The starting design is an 87-residue minibinder that lays its second and third helices, and the loop between them, against a mostly helical face of a globin domain-containing protein from Gammaproteobacteria.

Target sequence: MTQTDLVFQSYGRCCRKDEFFVDFYDFFMSSSEAIRNRFVKTDMAAQRHLLRNGVMQLILVARGMSDRKLRDLGTSHNRHNYDIDPSWYELWLNALVKTVRMHDPEFSPELGEAWRDVMKPGIELIRGAY

Starting binder: SDDDNVTKEDVEKLIKEAEKLYKEFARIADEDWKEEVKDAKILLDELKYNFYKYGDTISKMLLKEALSNLIEDLEDEIEEVREEAKQ

Structure prediction before any mutation:
């Protein structure tokens, strides 16, 4: 069973409840005042919907599917965002793994590492480092 | 909660549609497409496995979304193969 299989199954358990996406943004915005300030006027319901689709696309790209939808998502929501502080990337991954730990009864340190490994290729595409 | 009214039947219909499209893609694809045919088969088999083995614990909405993405990719690839055949 590959890391992408483990992460897809983990995500499938986690995303049954919308609370997963609420808790993710609570962790992410709590990790930095700059991040909190970025979201002060954001429609968070719309933002959680974007996260749901984005995590799915990151998993599928890691599995070898077309990255066109992921590039389109990054372009429409983070135009000219190529200079994102690298620390935000790590805070994002940390928040995601914390949220998986909270919501997935099968969480293990190995699963947390799998999540990080699976998310990284697509995140690098969004950042334009590719 | 809220897999938002995605039923077992909804997912089964998408699996059948994806299988039909996979068979057509595999039938018409030449050597230039062999990696895409292999990748589509692996993903389709994994989505079927997760649905039939874990469908009561994994989000049916997630399975529907992944199957819909696979279907769209297969439709695009079939179209490309057919356009190349016109040349």
């Amino acid at each position: 069973m590959t890391q992408t299989d483990l992460v897809f199954q983990s995500y499938g358990r986690c995303c049954r409840k919308d609370e997963f996406f609420v808790d993710f943004y609570d962790f992410f915005m709590s990790s930095s005042e700059a991040i909190r300030n970025r979201f002060v006027k954001t429609d968070m319901a719309a933002q959680r919907h974007l996260l749901r689709n984005g995590v799915m696309q990151l998993i599928l790209v890691a599995r070898g599917m077309s990255d066109r939808k992921l590039r389109d998502l990054g372009t429409s929501h983070n135009r000219h965002n190529y200079d994102i502080d690298p620390s935000w990337y790590e805070l994002w991954l940390n928040a995601l793994v914390k949220t998986v730990r909270m919501h997935d009864p099968e969480f293990s340190p190995e699963l947390g590492e799998a999540w990080r490994d699976v998310m990284k290729p697509g995140i690098e595409l969004i950042r334009g480092a590719y | 909660s809220d897999d938002d009214n995605v039923t077992k039947e909804d997912v089964e219909k998408l699996i059948k549609e994806a299988e039909k499209l996979y068979k057509e893609f595999a039938r018409i694809a030449d050597e230039d497409w062999k990696e895409e045919v292999k990748d589509a088969k692996i993903l389709l088999d994994e989505l079927k496995y997760n649905f039939y083995k874990y469908g009561d614990t994994i989000s049916k909405m997630l399975l529907k979304e992944a199957l819909s993405n696979l279907i769209e990719d297969l439709e695009d690839e079939i179209e490309e193969v057919r356009e190349e055949a016109k040349q």

All structures here are modeled, so read every effect on binding as a prediction, not a measurement.

Binder residues Leu47, Asn50, Leu62, Leu63 and Ala66 gather around the target's Phe8, with Leu62 also reaching target Tyr11, Cys15 and Met56. In the binder's loop, Ser59 lies against target Gly12 and Arg16 and shares a backbone-to-backbone hydrogen bond with that glycine. Further out, the binder's Glu46, Glu65 and Glu72 form salt bridges with target Arg63, Arg52 and Lys69, respectively. Each candidate edits the best binder so far, called the reference, and is compared with it.

The first candidate changes Asp2 to Glu, Asp56 to Glu and Leu62 to Ala, and is computed to be unfavorable. Alanine only grazes the hydrophobic patch that leucine covered, position 56 loses its backbone hydrogen bond to target Arg16, and the binder shifts. Position 2 has no lasting contact either way. Lost packing at 62 is a plausible cause, though the edits are not separated.

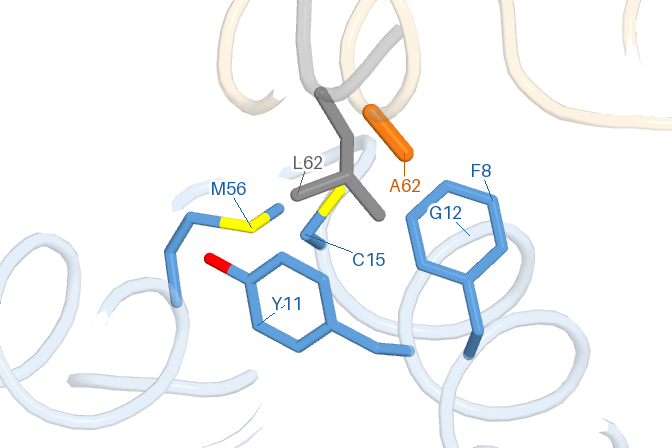
Leu62 to Ala, with the old side chain in gray, the new one in orange, and target Phe8, Tyr11, Gly12, Cys15 and Met56 in blue. Only one of the repeated predictions is pictured each time, with dashes for its possible hydrogen bonds; some don't hold up in repeat predictions, and the text doesn't count them.

Asp2 to Tyr, Tyr49 to Thr and Thr57 to Ile together are computed to be unfavorable. The new tyrosine reaches target Arg16, Lys17 and Asp18, while position 49 stays out of the interface. Ile57 lacks threonine's backbone hydrogen bond to target Arg16, and as the binder shifts, its Leu47 and Asn50 lose their contacts with target Phe8 and Gln9, respectively. Peripheral gains apparently do not repay central losses.

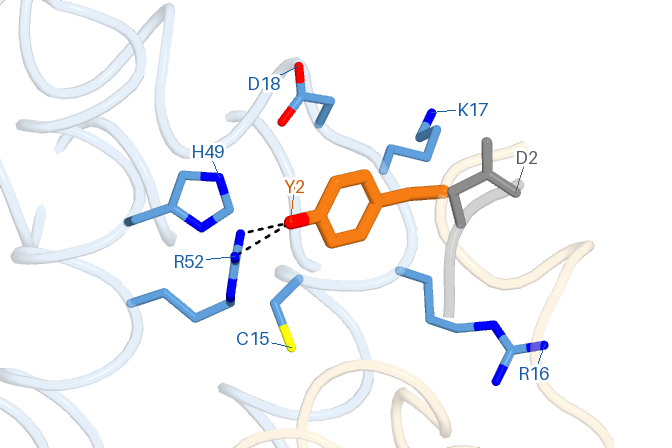
Asp2 to Tyr, shown with target residues including Arg16, Lys17 and Asp18.

For Glu65 to Tyr alone, the computed effect is unfavorable. The ring lies against target Met56 and Leu60 and hydrogen-bonds to target Gln57, but the salt bridge with target Arg52 is gone, and binder Leu62 leaves target Cys15. This suggests that the charge pair suits the spot better than extra aromatic surface does.

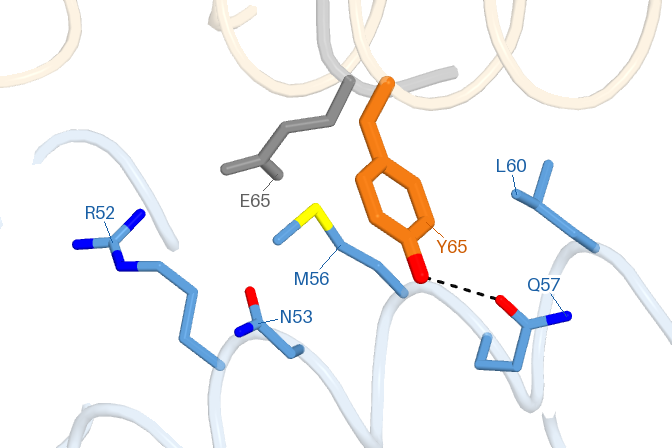
Glu65 to Tyr among target Arg52, Asn53, Met56, Gln57 and Leu60.

Pairing Ser59 to Asp with Asp73 to Glu is computed to be strongly unfavorable. The binder can no longer be placed reliably, so there are no new contacts to read. In the reference, its Asp73 rests on target Met65 and its Ser59 sits close against target Gly12. A carboxylate could be costly to bury so near the target's backbone, but either edit may contribute.

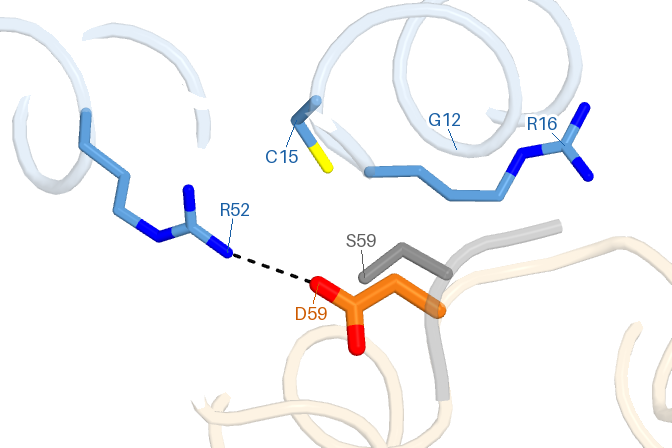
Ser59 to Asp beside target Gly12, Cys15, Arg16 and Arg52.

Thr57 to Tyr, Ser59 to Pro and Glu65 to Phe come as a set, which is computed to be highly unfavorable. No dependable binding arrangement emerges. All three original residues made polar contacts, with target Arg16, Gly12 and Arg52, respectively. Proline restricts the backbone and has no amide hydrogen, and phenylalanine cannot form a salt bridge, so several things may fail at once.

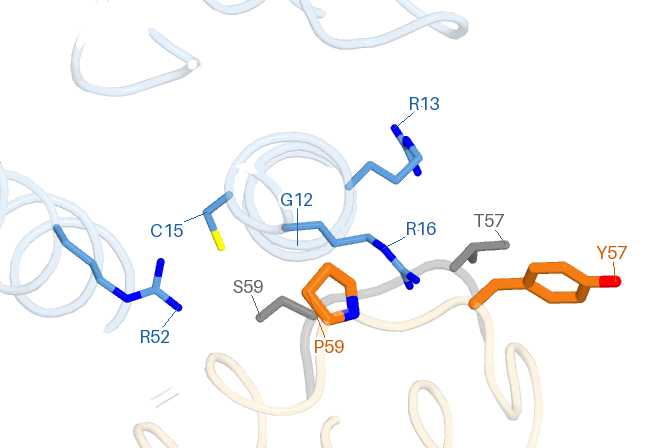
Ser59 to Pro and Thr57 to Tyr, laid onto the reference pose, with target Gly12, Arg13, Cys15, Arg16 and Arg52.

With Ile42 to Gln and Ser59 to Gln, the computed result is strongly unfavorable. The binder's placement is again uncertain. Since its Ile42 had no persistent contact while its Ser59 was bonded to target Gly12, suspicion falls on the longer side chain at 59, although this pair alone cannot establish that.

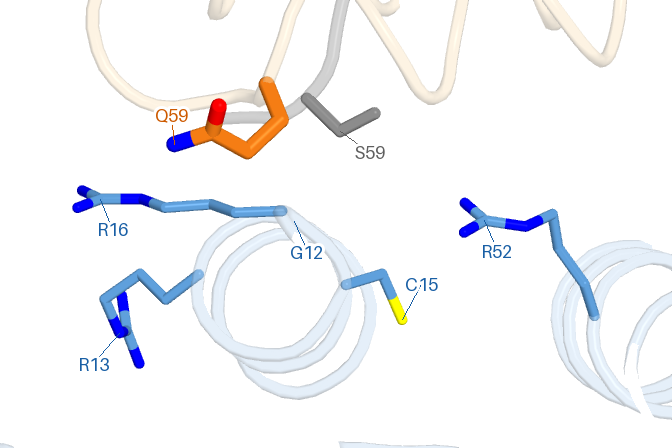
Ser59 to Gln near target Gly12, Arg13, Cys15, Arg16 and Arg52.

Glu46 to Arg combined with Leu62 to Met is computed to be favorable. Glutamate paired with target Arg63 but sat near the negative target Asp5; arginine reverses this, bridging to the aspartate while lying against the like-charged arginine. Flexible methionine keeps all of leucine's partners and adds target Gly12. A salt bridge also appears between binder Glu80 and target Arg68. Either edit could be responsible, and both enter the new reference.

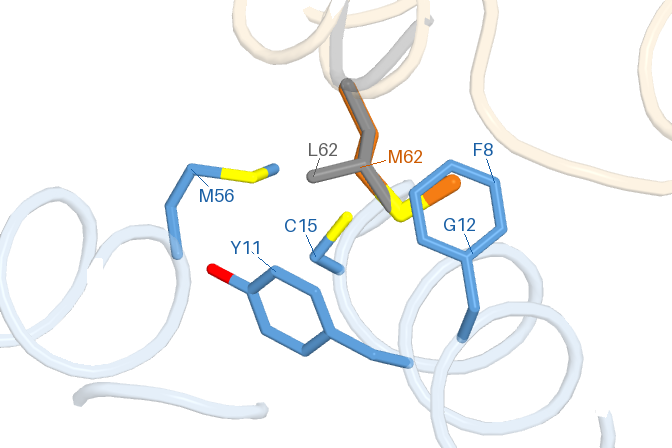
Leu62 to Met with target Phe8, Tyr11, Gly12, Cys15 and Met56.

Ser59 to Gln, now on its own, is computed to be strongly unfavorable. Glutamine holds none of serine's contacts, including the backbone bond to target Gly12. The binder moves, and its Arg46 parts from target Asp5 and Arg63. Glycine has no side chain and allows a very close approach, which probably leaves room only for something small at 59.

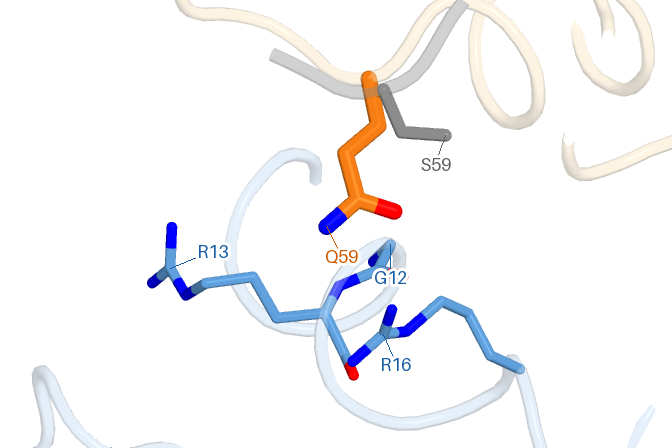
Ser59 to Gln, with the old binder laid onto the new pose, beside target Gly12, Arg13 and Arg16.

Changing Ser59 to Tyr is computed to be very unfavorable too. Tyrosine still touches target Gly12, but without the backbone hydrogen bond or the contact with target Arg16. Nearby, binder Thr57 loses its own backbone bond to that arginine. This fits the idea that bulk here keeps the loop from seating.

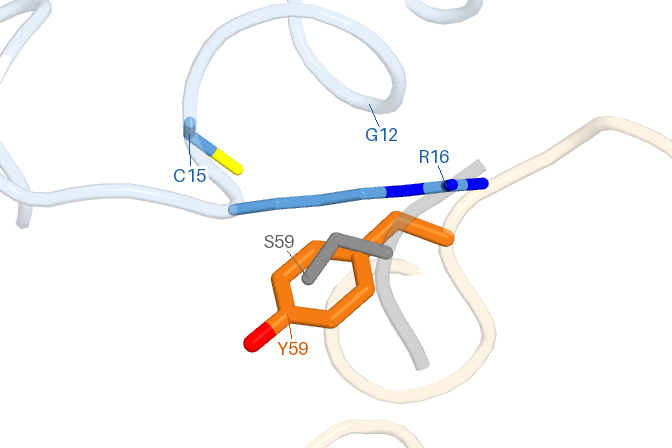
Ser59 to Tyr next to target Gly12, Cys15 and Arg16.

A candidate carrying Ala66 to Ile is computed to be unfavorable. Isoleucine keeps alanine's contacts with target Phe8 and Met56 and adds target Leu60. Its neighbors give ground, however: binder Met62 loses target Met56, and binder Asn69 loses target Gln57 and Leu60. The branched side chain seems to crowd a surface that is already occupied.

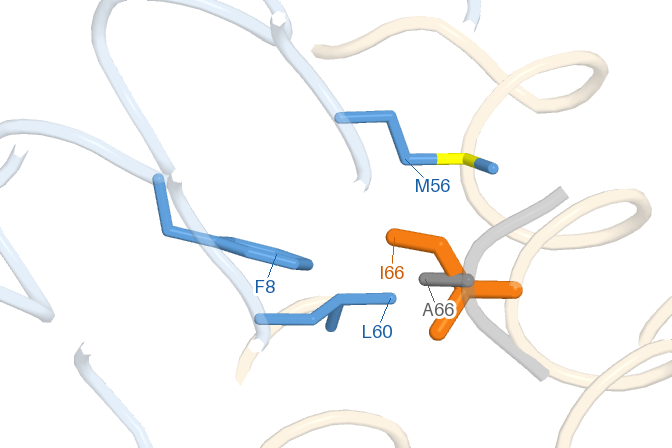
Ala66 to Ile facing target Phe8, Met56 and Leu60.

For Met61 to Leu, the computed effect is favorable. Methionine only brushed target Arg52, whereas leucine settles against it, and binder Asp39 picks up target Gly64. Arginine has a hydrocarbon stem beneath its charged tip, and compact leucine may fit that surface well. Leu61 is carried forward.

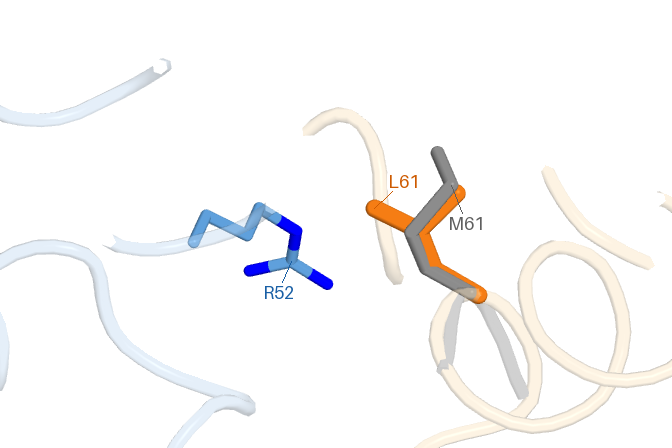
Met61 to Leu alongside target Arg52.

Ile58 to Val plus Met62 to Asp is computed to be strongly unfavorable. The modeled complex is too uncertain to yield contacts. Valine trims a side chain that lay on target Gln9 and Gly12, but the likelier problem is aspartate, which would put a charge into the largely nonpolar patch around target Phe8 and Met56.

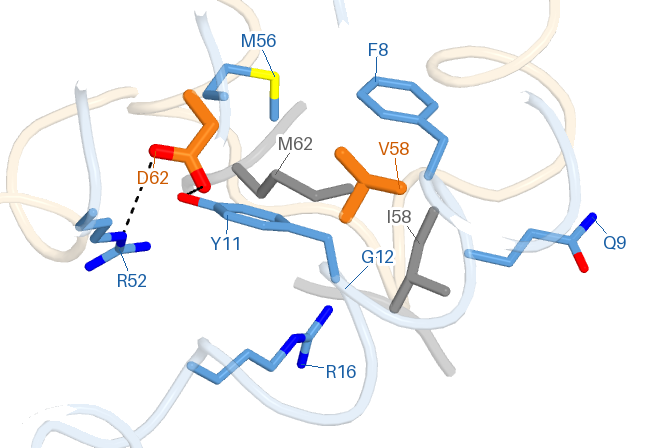
Met62 to Asp and Ile58 to Val, with target residues including Phe8, Gln9, Tyr11, Gly12 and Met56.

Taken alone, Met62 to Phe is computed to be unfavorable. The ring touches the same target residues as methionine, but the surroundings rearrange. Among other changes, binder Ala66 trades target Phe8 for Leu60, and binder Glu65 moves its packing from target Arg52 to Met56. A rigid ring may force adjustments that a flexible chain avoids.

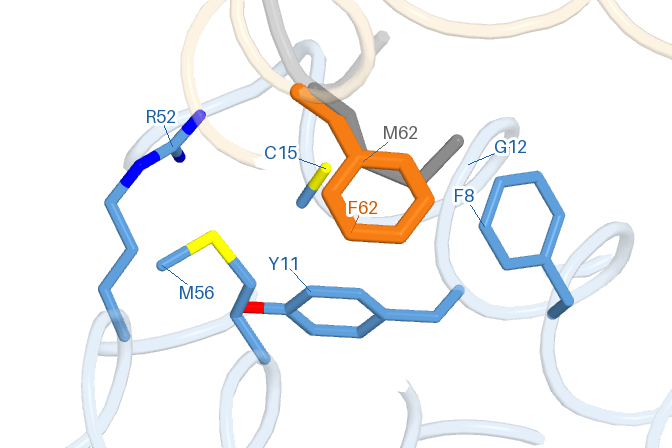
Met62 to Phe amid target Phe8, Tyr11, Gly12, Cys15, Arg52 and Met56.

Near the binder's N terminus, Asp3 to Trp is computed to be strongly unfavorable. Aspartate hardly reached target Arg16, while tryptophan lies across target Arg16, Lys17 and Asp18, and nothing is lost elsewhere. The contacts do not explain this result.

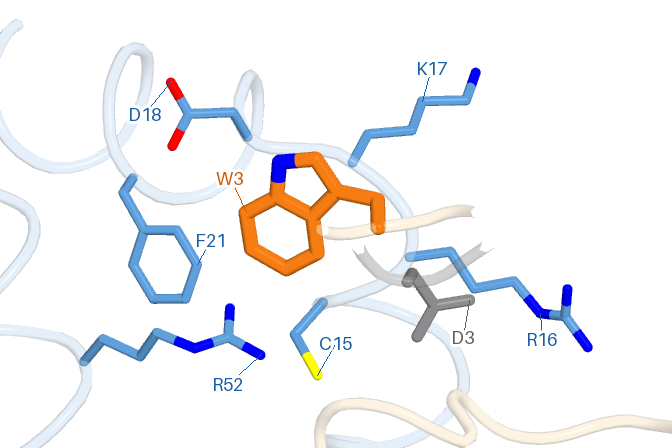
Asp3 to Trp, with target residues including Arg16, Lys17, Asp18 and Phe21.

Leu43 to Ile, Thr57 to Val and Asn69 to Met are jointly computed to be favorable. Ile43 adds target Gly64 to its contacts with target Arg63 and Met65. Val57 keeps the bond to target Arg16, which uses the binder's backbone and needs no threonine hydroxyl. Met69 gives up a hydrogen bond to target Gln57 but stretches over target Asn53, Met56, Gln57 and Leu60. Broader packing plausibly explains the gain, though no edit is isolated, and all three join the reference.

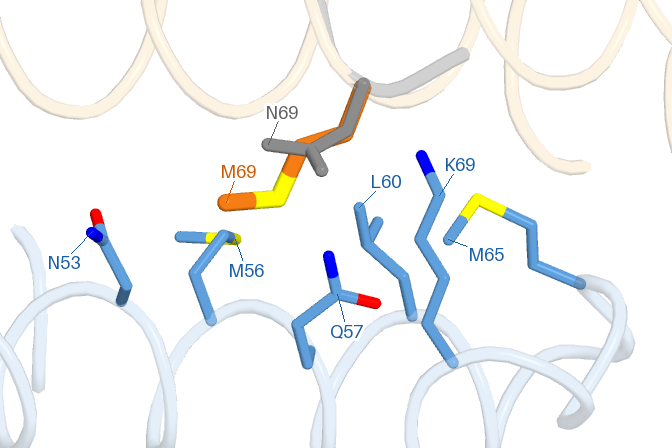
Asn69 to Met, with target residues including Asn53, Met56, Gln57 and Leu60.

The combination of Arg46 to Phe, Ile58 to Val and Ala66 to Phe is computed to be unfavorable. Phe46 exchanges the salt bridge with target Asp5 for packing that includes target Phe8, Ile59 and Leu60. Val58 moves from target Gln9 and Gly12 to Phe8, which binder Phe66 no longer touches. The whole binder shifts, and its Val57 loses the bond to target Arg16, so the added rings may encourage a different, poorer seating.

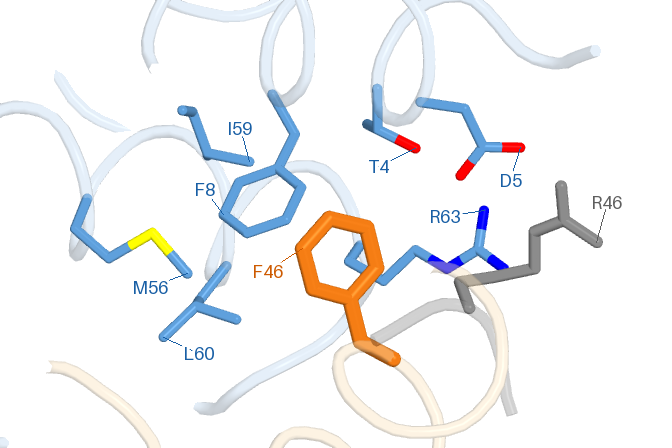
Arg46 to Phe, with target residues including Thr4, Asp5, Phe8, Ile59, Leu60 and Arg63.

Leu61 to Phe gives a strongly unfavorable computed result. The ring lies on target Cys15 and Arg16 instead of Arg52, and binder Tyr54 loses target Gln9. Of the three residues tried at 61, only leucine rests fully against target Arg52, which may be why it is preferred.

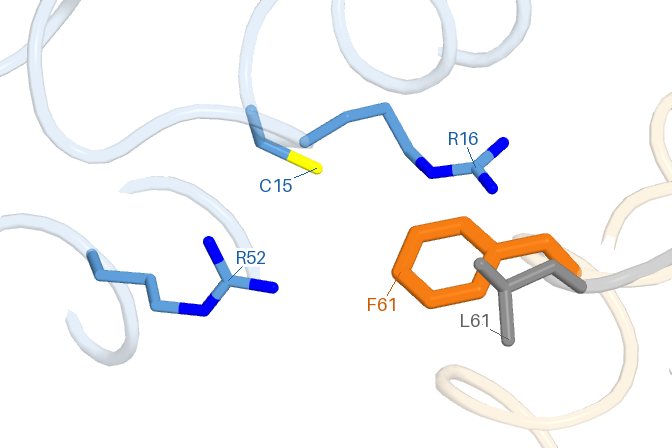
Leu61 to Phe, with the old binder laid onto the new pose, near target Cys15, Arg16 and Arg52.

Editing Met62 to Tyr is computed to be highly unfavorable. Tyrosine keeps methionine's partners and even adds a hydrogen bond to the backbone of target Phe8, so the contacts alone do not account for the penalty. It may combine the awkward bulk of phenylalanine with the cost of burying a hydroxyl.

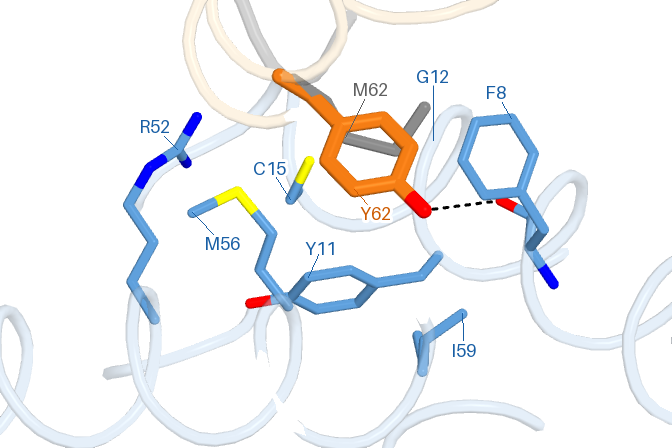
Met62 to Tyr, with target residues including Phe8, Tyr11, Gly12, Cys15 and Met56.

The best design overall carries Leu43 to Ile, Glu46 to Arg, Thr57 to Val, Met61 to Leu, Leu62 to Met and Asn69 to Met. It is computed to be far more favorable than the start, and its interface is predicted with confidence.

Final binder: SDDDNVTKEDVEKLIKEAEKLYKEFARIADEDWKEEVKDAKIILDRLKYNFYKYGDVISKLMLKEALSMLIEDLEDEIEEVREEAKQ

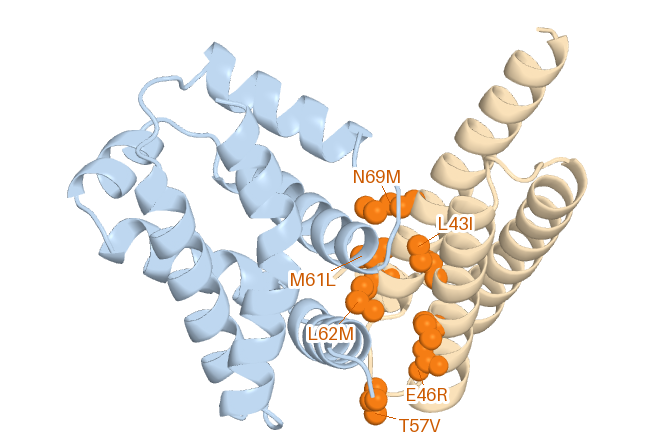
The final complex, with the target in pale blue, the binder in pale orange and the side chains that differ from the start as orange spheres.

Against this target, the predictions favor a closely fitted, mostly hydrophobic center, with binder Leu47, Asn50, Met62, Leu63 and Ala66 surrounding target Phe8. Position 62 does best with a long, flexible, nonpolar side chain, and 66 with a small one. In the binder's loop, they favor keeping the small Ser59 against target Gly12 and the backbone of position 57 bonded to target Arg16. Around that center, binder Leu61 and Glu65 give target Arg52 both a nonpolar neighbor and an opposite charge. The binder's Ile43 and Met69 extend the packing and its Arg46 pairs with target Asp5, though each of these is supported only in combination with other edits.

The predictions argue against enlarging binder positions 59 or 66, placing a very short or charged residue at 62, and putting aromatic rings at 61, 62, 65 or near the N terminus. Larger side chains often touch more of this target and still fare worse, so judge an edit by whether it also preserves the loop's backbone bonds and the packing of its neighbors.